Target, a NusB/RsmB/TIM44 domain-containing protein from Acholeplasmataceae: MEDKIARIKAMIYLYNADINNELDLDAKFIKEKCNDKLAYSIIIGTLMKLDSIDFLINKYITNYSLNRLNYVTRSIVRSATYELIYTDAKPEVVINTALDLCHEYTELEHGESSRLVNSLLDRIYKETKDGRS

Starting minibinder, 84 residues: NEEEEESEEKIKELAAKLKKTKDPEERKKLVKEIAKEMKKALKSASSSERKVIIYIKMFKLMAKVANEEEVDQSFKGIQDIVLQ

Here is the predicted structure of the unmutated complex.
């Protein structure tokens, strides 16, 4: 429950930063804006690794690009990728939370949506943490 | 709480009216009113968890009746209330 709330707060921050072209890392500003420790760590980590995260998303997304995702879906995928790759969060929890957020925010008429996100995140996790060539 | 519920009901009424409104200037007025009521609902919420739940409910509602610009406008300046 608290972890899900923290993930939603991170998504809200990243969504608003993205839409306003303010995805720069400003740790003091972010700390003043967000007092949830887990949300803060997800926001900071996502922004610190943003280029690597976007590269992974574009590498494994099929018939799409990161820039074609709506802002909400993009923010969900970015923060989920951060947690899958750079934290010890359980992958099934991270992915299921991301899918819940897609259902709540994007399923209406813009969602291409939870199936794409599930496939993408599952592939990213398997190819990076379990992916040995 | 009672204030939170009153604001949520007003938002639902305003959203229903927005859905039926085609005049751009009247849509702008409704979006501003919805934003005002969302701030009231969020400030009245008893916990951080409750604020997040309200935010999600309102975002989902607005996505059904408004375009992307109108959704962004109605949520302008609201994230601070939720992130604290």
């Amino acid at each position: 429950m608290e972890d899900k709330i923290a993930r939603i707060k991170a998504m809200i921050y990243l969504y608003n930063a993205d839409i306003n072209n303010e995805l720069d890392l400003d740790a003091k500003f972010i700390k003043e804006k967000c007092n949830d420790k887990l949300a803060y760590s997800i926001i900071i980590g996502t922004l610190m690794k943003l280029d690597s995260i976007d590269f992974l998303i574009n590498k494994y997304i099929t018939n799409y690009s990161l820039n074609r995702l709506n802002y909400v879906t993009r923010s969900i995928v970015r923060s989920a990728t951060y947690e899958l790759i750079y934290t010890d969060a359980k992958p099934e929890v991270v992915i299921n939370t991301a899918l819940d957020l897609c259902h709540e925010y994007t399923e209406l008429e813009h969602g291409e949506s939870s199936r794409l996100v599930n496939s993408l995140l599952d592939r990213i996790y398997k190819e990076t943490k379990d992916g040995r060539s | 709480n009672e204030e939170e519920e009153e604001s949520e009901e007003k938002i639902k009424e305003l959203a229903a009216k927005l859905k039926k409104t085609k005049d751009p200037e009247e849509r702008k007025k409704l979006v501003k009113e919805i934003a005002k009521e969302m701030k009231k609902a969020l400030k009245s919420a008893s916990s951080s968890e409750r604020k997040v739940i309200i935010y999600i409910k309102m975002f989902k509602l607005m996505a059904k009746v408004a375009n992307e610009e109108e959704v962004d406008q109605s949520f302008k300046g609201i994230q601070d209330i939720v992130l604290q």

The target site comprised a helical stretch from Ile5 to Asn20, the segment from Lys31 to Asp36, and patches around Val72 and Tyr105. All structures and binding effects described here were computed, and none was measured. Each mutant was compared with the parent, meaning the best design up to then, and all mutations were in the binder.

## Mutant 1: positions 56 and 68

With p.Ile56Lys and p.Glu68Gln, the mutant outperformed the starting design in silico and became the parent. The start could not be placed reliably on the target. Now Lys56, in helix 3, lay against target Glu104 and Tyr105, while Gln68, in helix 4, met target Asn70. Lysine plausibly suited its acidic neighbour better than isoleucine, though neither mutation was tried alone.

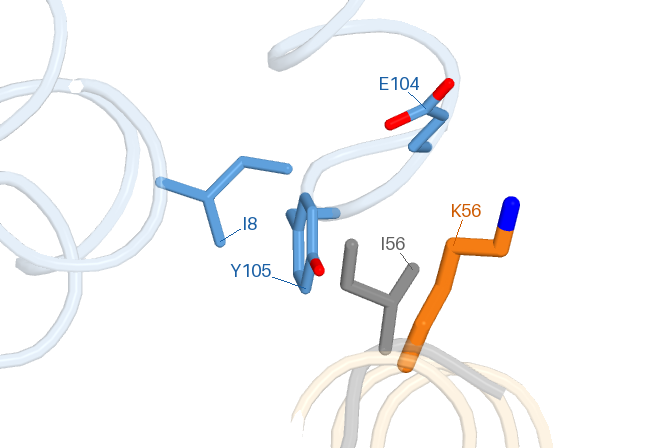
p.Ile56Lys near target Ile8, Glu104 and Tyr105, with the old side chain gray, the new one orange and target residues blue. In every panel, a dashed line is a polar contact in that particular model; a bond that most other predictions lack is treated as absent in the text.

## Mutant 2: position 59

p.Phe59Leu tied with the parent by the score and was not kept. In helix 3, phenylalanine had reached target Tyr15, Val72 and Tyr105, whereas the smaller leucine reached only Tyr105. New contacts elsewhere, including binder Tyr55 against target Tyr15, may have compensated.

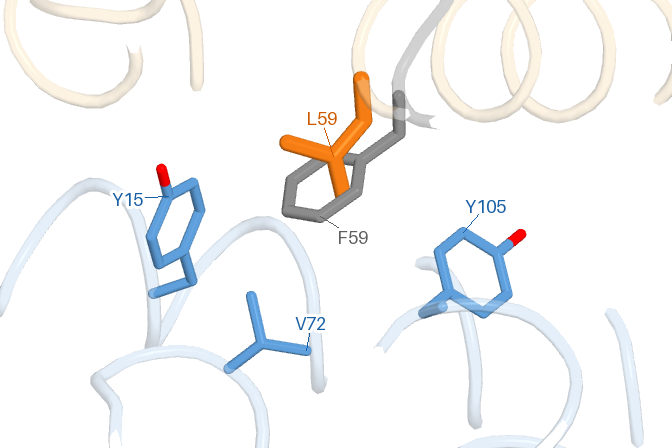
p.Phe59Leu with target Tyr15, Val72 and Tyr105.

## Mutant 3: positions 33 and 71

Combining p.Glu33Lys and p.Val71Ile made no real difference in silico, so the parent stayed. Binder position 33, in helix 2, had no lasting target contact with either charge. Position 71, in helix 4, only grazed target Tyr15 before and after.

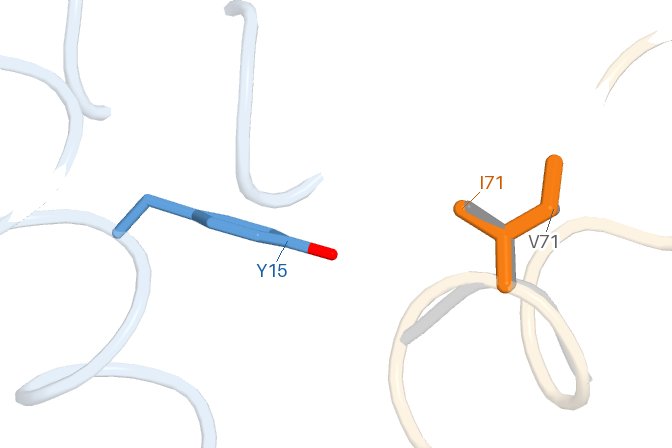
p.Val71Ile beside target Tyr15.

## Mutant 4: position 76

p.Lys76Arg was level with the parent by the score and was set aside. Arginine preserved this helix 4 position's packing against target Ile19 and added hydrogen bonds to that residue's backbone and to Asn20. Those bonds may merely have replaced ones to water.

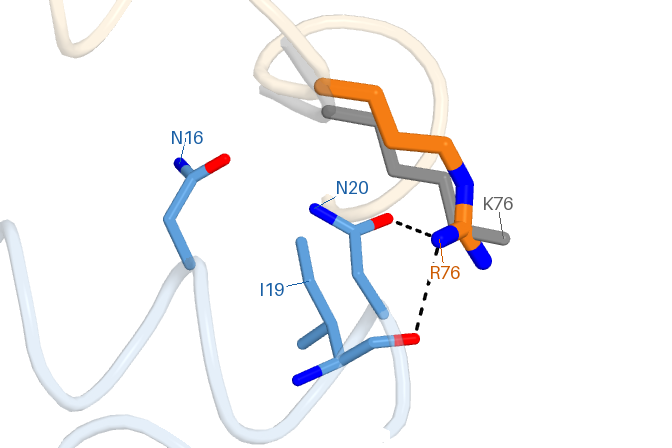
p.Lys76Arg with target Asn16, Ile19 and Asn20.

## Mutant 5: position 56

The p.Lys56Tyr mutant underperformed in silico and was dropped. Lysine had rested on target Glu104 and Tyr105, but with tyrosine no dependable binding mode emerged. A rigid, neutral ring was presumably a poor substitute for a flexible cation beside glutamate.

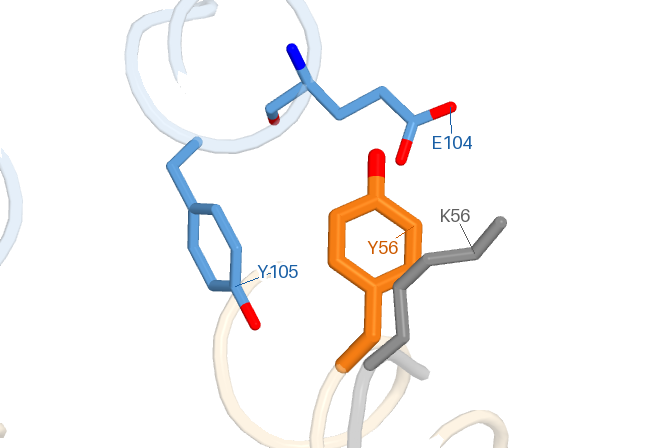
p.Lys56Tyr with target Glu104 and Tyr105.

## Mutant 6: positions 49 and 55

Together, p.Glu49Thr and p.Tyr55Glu were far inferior by the score and were discarded. The binder's placement became uncertain. In helix 3, Glu49 had only brushed target Ile5, while Tyr55 had covered Ile12 and Tyr105. Putting a carboxylate on that nonpolar surface was the likelier problem, although the pair could not be separated.

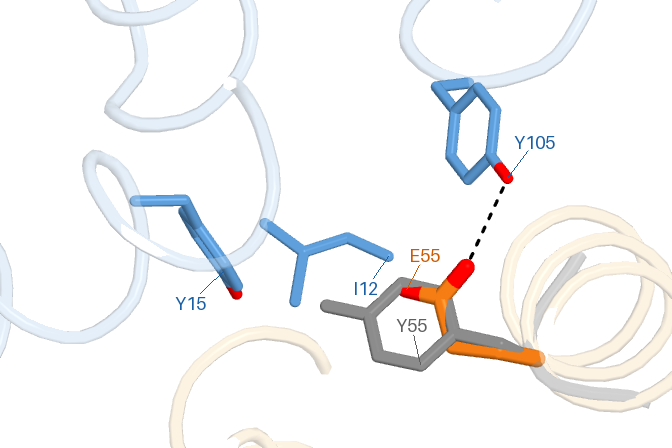
p.Tyr55Glu with target Ile12, Tyr15 and Tyr105.

## Mutant 7: positions 56 and 79

The mutant carrying p.Lys56Glu and p.Gln79Glu underperformed in silico, leaving the parent in place. Glu56 still touched target Glu104 and Tyr105, but now set acid beside acid. Glu79, in the C-terminal loop, kept glutamine's contacts with target Tyr13 and Asn16 and gained a hydrogen bond to Asn20, yet sat near target Glu22. Repulsion at either spot could explain the decline.

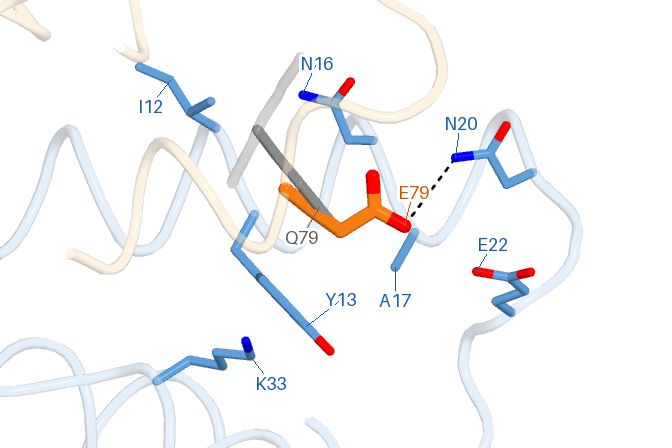
p.Gln79Glu with target Tyr13, Asn16, Asn20 and Glu22.

## Mutant 8: positions 60 and 77

p.Lys60Ile with p.Gly77Ser matched the parent in silico and was not adopted. Isoleucine in helix 3 gave up lysine's salt bridge to target Glu107 and most of its contact with Glu104. Binder Lys56 formed a salt bridge to Glu104, perhaps offsetting the loss. Position 77, in helix 4, stayed on the fringe of target Asn16.

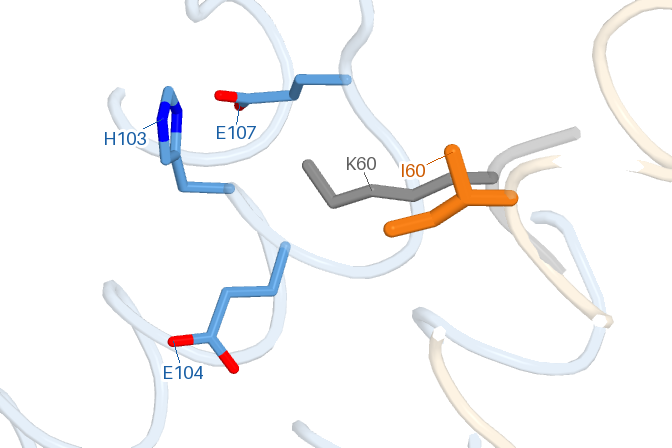
p.Lys60Ile with target His103, Glu104 and Glu107.

## Mutant 9: position 55

On its own, p.Tyr55Lys was inferior by the score and was rejected. The ring's packing on target Ile12 and Tyr105 gave way to an uncertain placement. Both charges had now fared poorly here, suggesting that this surface preferred an uncharged, largely nonpolar partner.

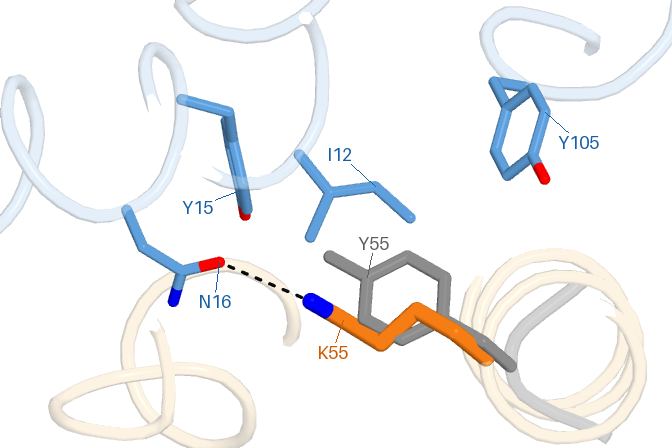
p.Tyr55Lys with target Ile12, Tyr15, Asn16 and Tyr105.

## Mutant 10: positions 56 and 59

Pairing p.Lys56His with p.Phe59Tyr gave a mutant that underperformed in silico and went no further. No reliable complex was predicted. Histidine is shorter than lysine and mostly neutral, so it may have served target Glu104 less well. Tyrosine added a hydroxyl where phenylalanine had nestled among target Tyr15, Val72 and Tyr105. Either could have been responsible.

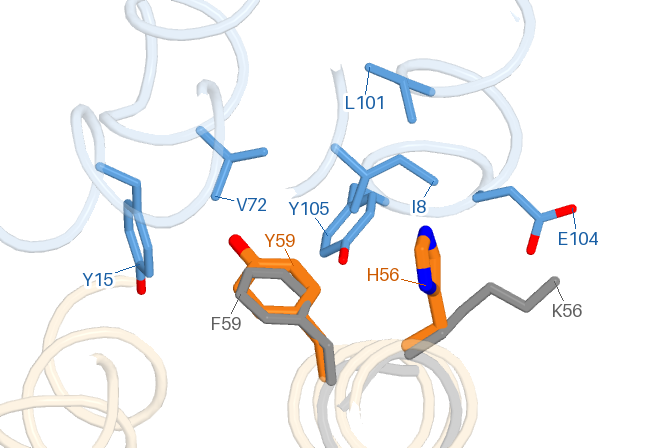
p.Phe59Tyr and p.Lys56His with target Tyr15, Val72, Glu104 and Tyr105.

## Mutant 11: positions 80 and 84

The loop mutations p.Asp80Glu and p.Gln84Asn left the score essentially unchanged, and the parent remained. Either acid at 80 formed a salt bridge with target Lys33. Gln84 had hydrogen-bonded to target Glu32, Lys33 and Asn35, while the shorter Asn84 merely leaned on Lys33, at no evident cost.

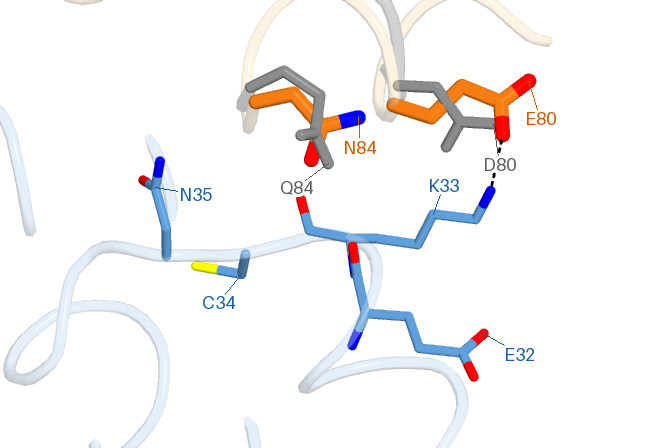
p.Gln84Asn and p.Asp80Glu with target Glu32, Lys33, Cys34 and Asn35.

## Mutant 12: positions 68 and 76

p.Gln68Leu plus p.Lys76Trp proved inferior by the score and was not retained. Gln68 had met target Asn70 and Lys76 had lain on target Ile19, but the mutant could not be placed with confidence. Leucine may have suited the polar asparagine poorly, or tryptophan may have been too bulky.

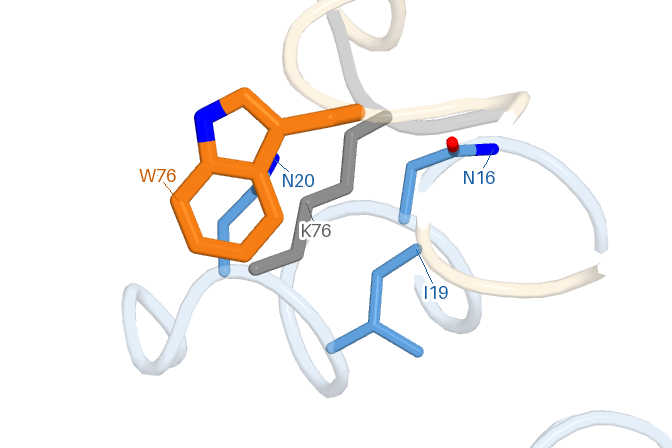
p.Lys76Trp with target Asn16, Ile19 and Asn20.

## Mutant 13: positions 56 and 76

With p.Lys56Phe and p.Lys76Leu, the design underperformed in silico, so the parent stood. Phe56 left target Glu104 for Ile8 and Ile12, while keeping Tyr105. Leu76 lost target Ile19 and scarcely reached Asn20. The new hydrophobic contacts apparently did not repay the loss of the two long, charged side chains.

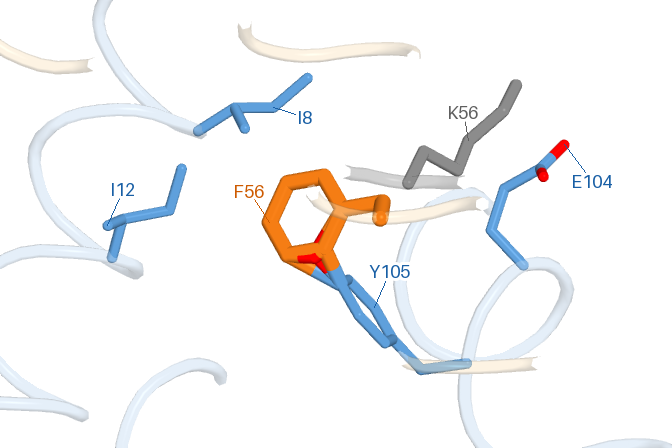
p.Lys56Phe with target Ile8, Ile12, Glu104 and Tyr105.

## Mutant 14: positions 82 and 84

The combination of p.Val82Tyr and p.Gln84Asn was far superior by the score and became the parent. Val82 had skimmed target Lys9 and Ile12, and Tyr82 only skimmed Lys33. Asn84 hydrogen-bonded to the target backbone at Lys31, Glu32, Lys33 and Asn35 and packed against Lys33 through Asn35, a closer fit than glutamine's. Asn84 had brought no gain alongside Glu80, so Tyr82 may have helped reposition the loop, but neither mutation was isolated.

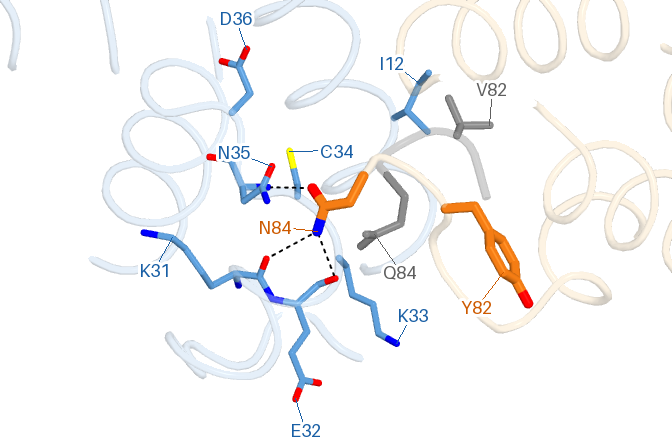
p.Gln84Asn and p.Val82Tyr with target Ile12 and Lys31 through Asp36.

## Mutant 15: positions 71 and 72

Introducing p.Val71Ala and p.Asp72Phe made the mutant underperform badly in silico, and it was abandoned. The predicted placement became unreliable. In helix 4, Val71 had only grazed target Tyr15, whereas Asp72 had hydrogen-bonded to it and packed against both it and Ile19. Phenylalanine could not make that bond and added bulk, though the smaller Ala71 may also have contributed.

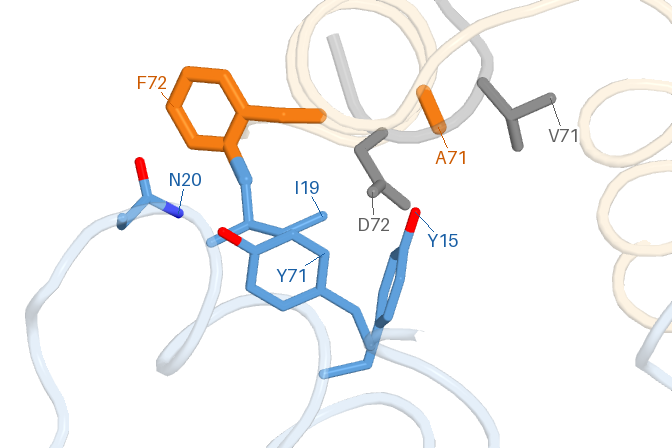
p.Asp72Phe and p.Val71Ala with target Tyr15, Ile19, Asn20 and Tyr71.

## Mutant 16: position 71

By itself, p.Val71Ile outperformed the parent in silico and was kept. Like valine, isoleucine made only glancing contact with target Tyr15, so the contacts did not explain the gain. The same mutation had brought none when paired with p.Glu33Lys in an earlier parent, suggesting that context mattered.

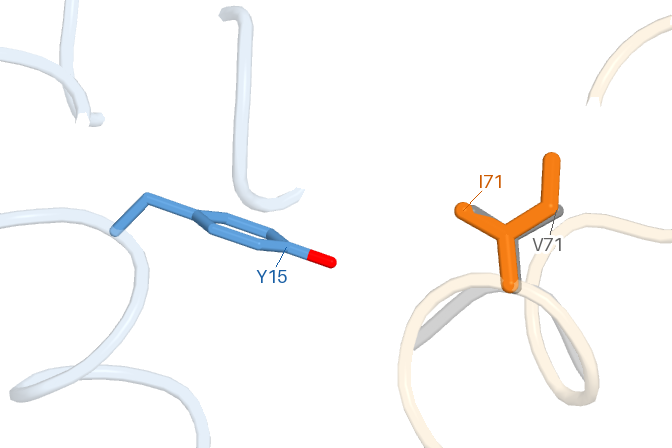
p.Val71Ile next to target Tyr15.

## The resulting design

Mutant 16 was the best overall, far superior to the start by the score and with a confidently predicted interface. It carried p.Ile56Lys, p.Glu68Gln, p.Val71Ile, p.Val82Tyr and p.Gln84Asn.

Final sequence: NEEEEESEEKIKELAAKLKKTKDPEERKKLVKEIAKEMKKALKSASSSERKVIIYKKMFKLMAKVANQEEIDQSFKGIQDIYLN

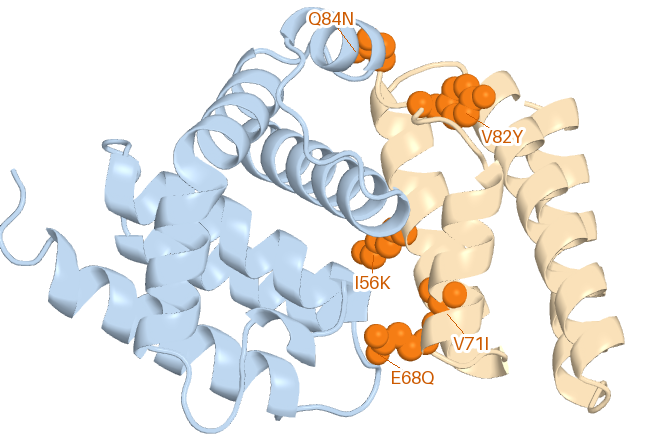
The final complex, with the target pale blue, the binder pale orange and side chains differing from the start as orange spheres.

On binder helix 3, the predictions favored Lys56 beside target Glu104, Tyr55 over target Ile12, and a nonpolar side chain at 59, either phenylalanine or leucine, against target Tyr105. On helix 4, they favored Gln68 by target Asn70, isoleucine at 71, Asp72 hydrogen-bonding to target Tyr15, and lysine or arginine at 76 across target Ile19.

In the binder's loop, they favored an acid at 80 for target Lys33, and Tyr82 together with Asn84, the latter bonding to the target backbone from Lys31 to Asn35. Binder Ser48, Val52, Phe75, Ile81 and Leu83 also carried the modelled interface but were never varied.

The predictions argued against charge at 55 and rings or an acid at 56. On the weaker evidence of paired mutations, they also disfavored an acid at 79 and hydrophobic replacements at 68, 72 and 76.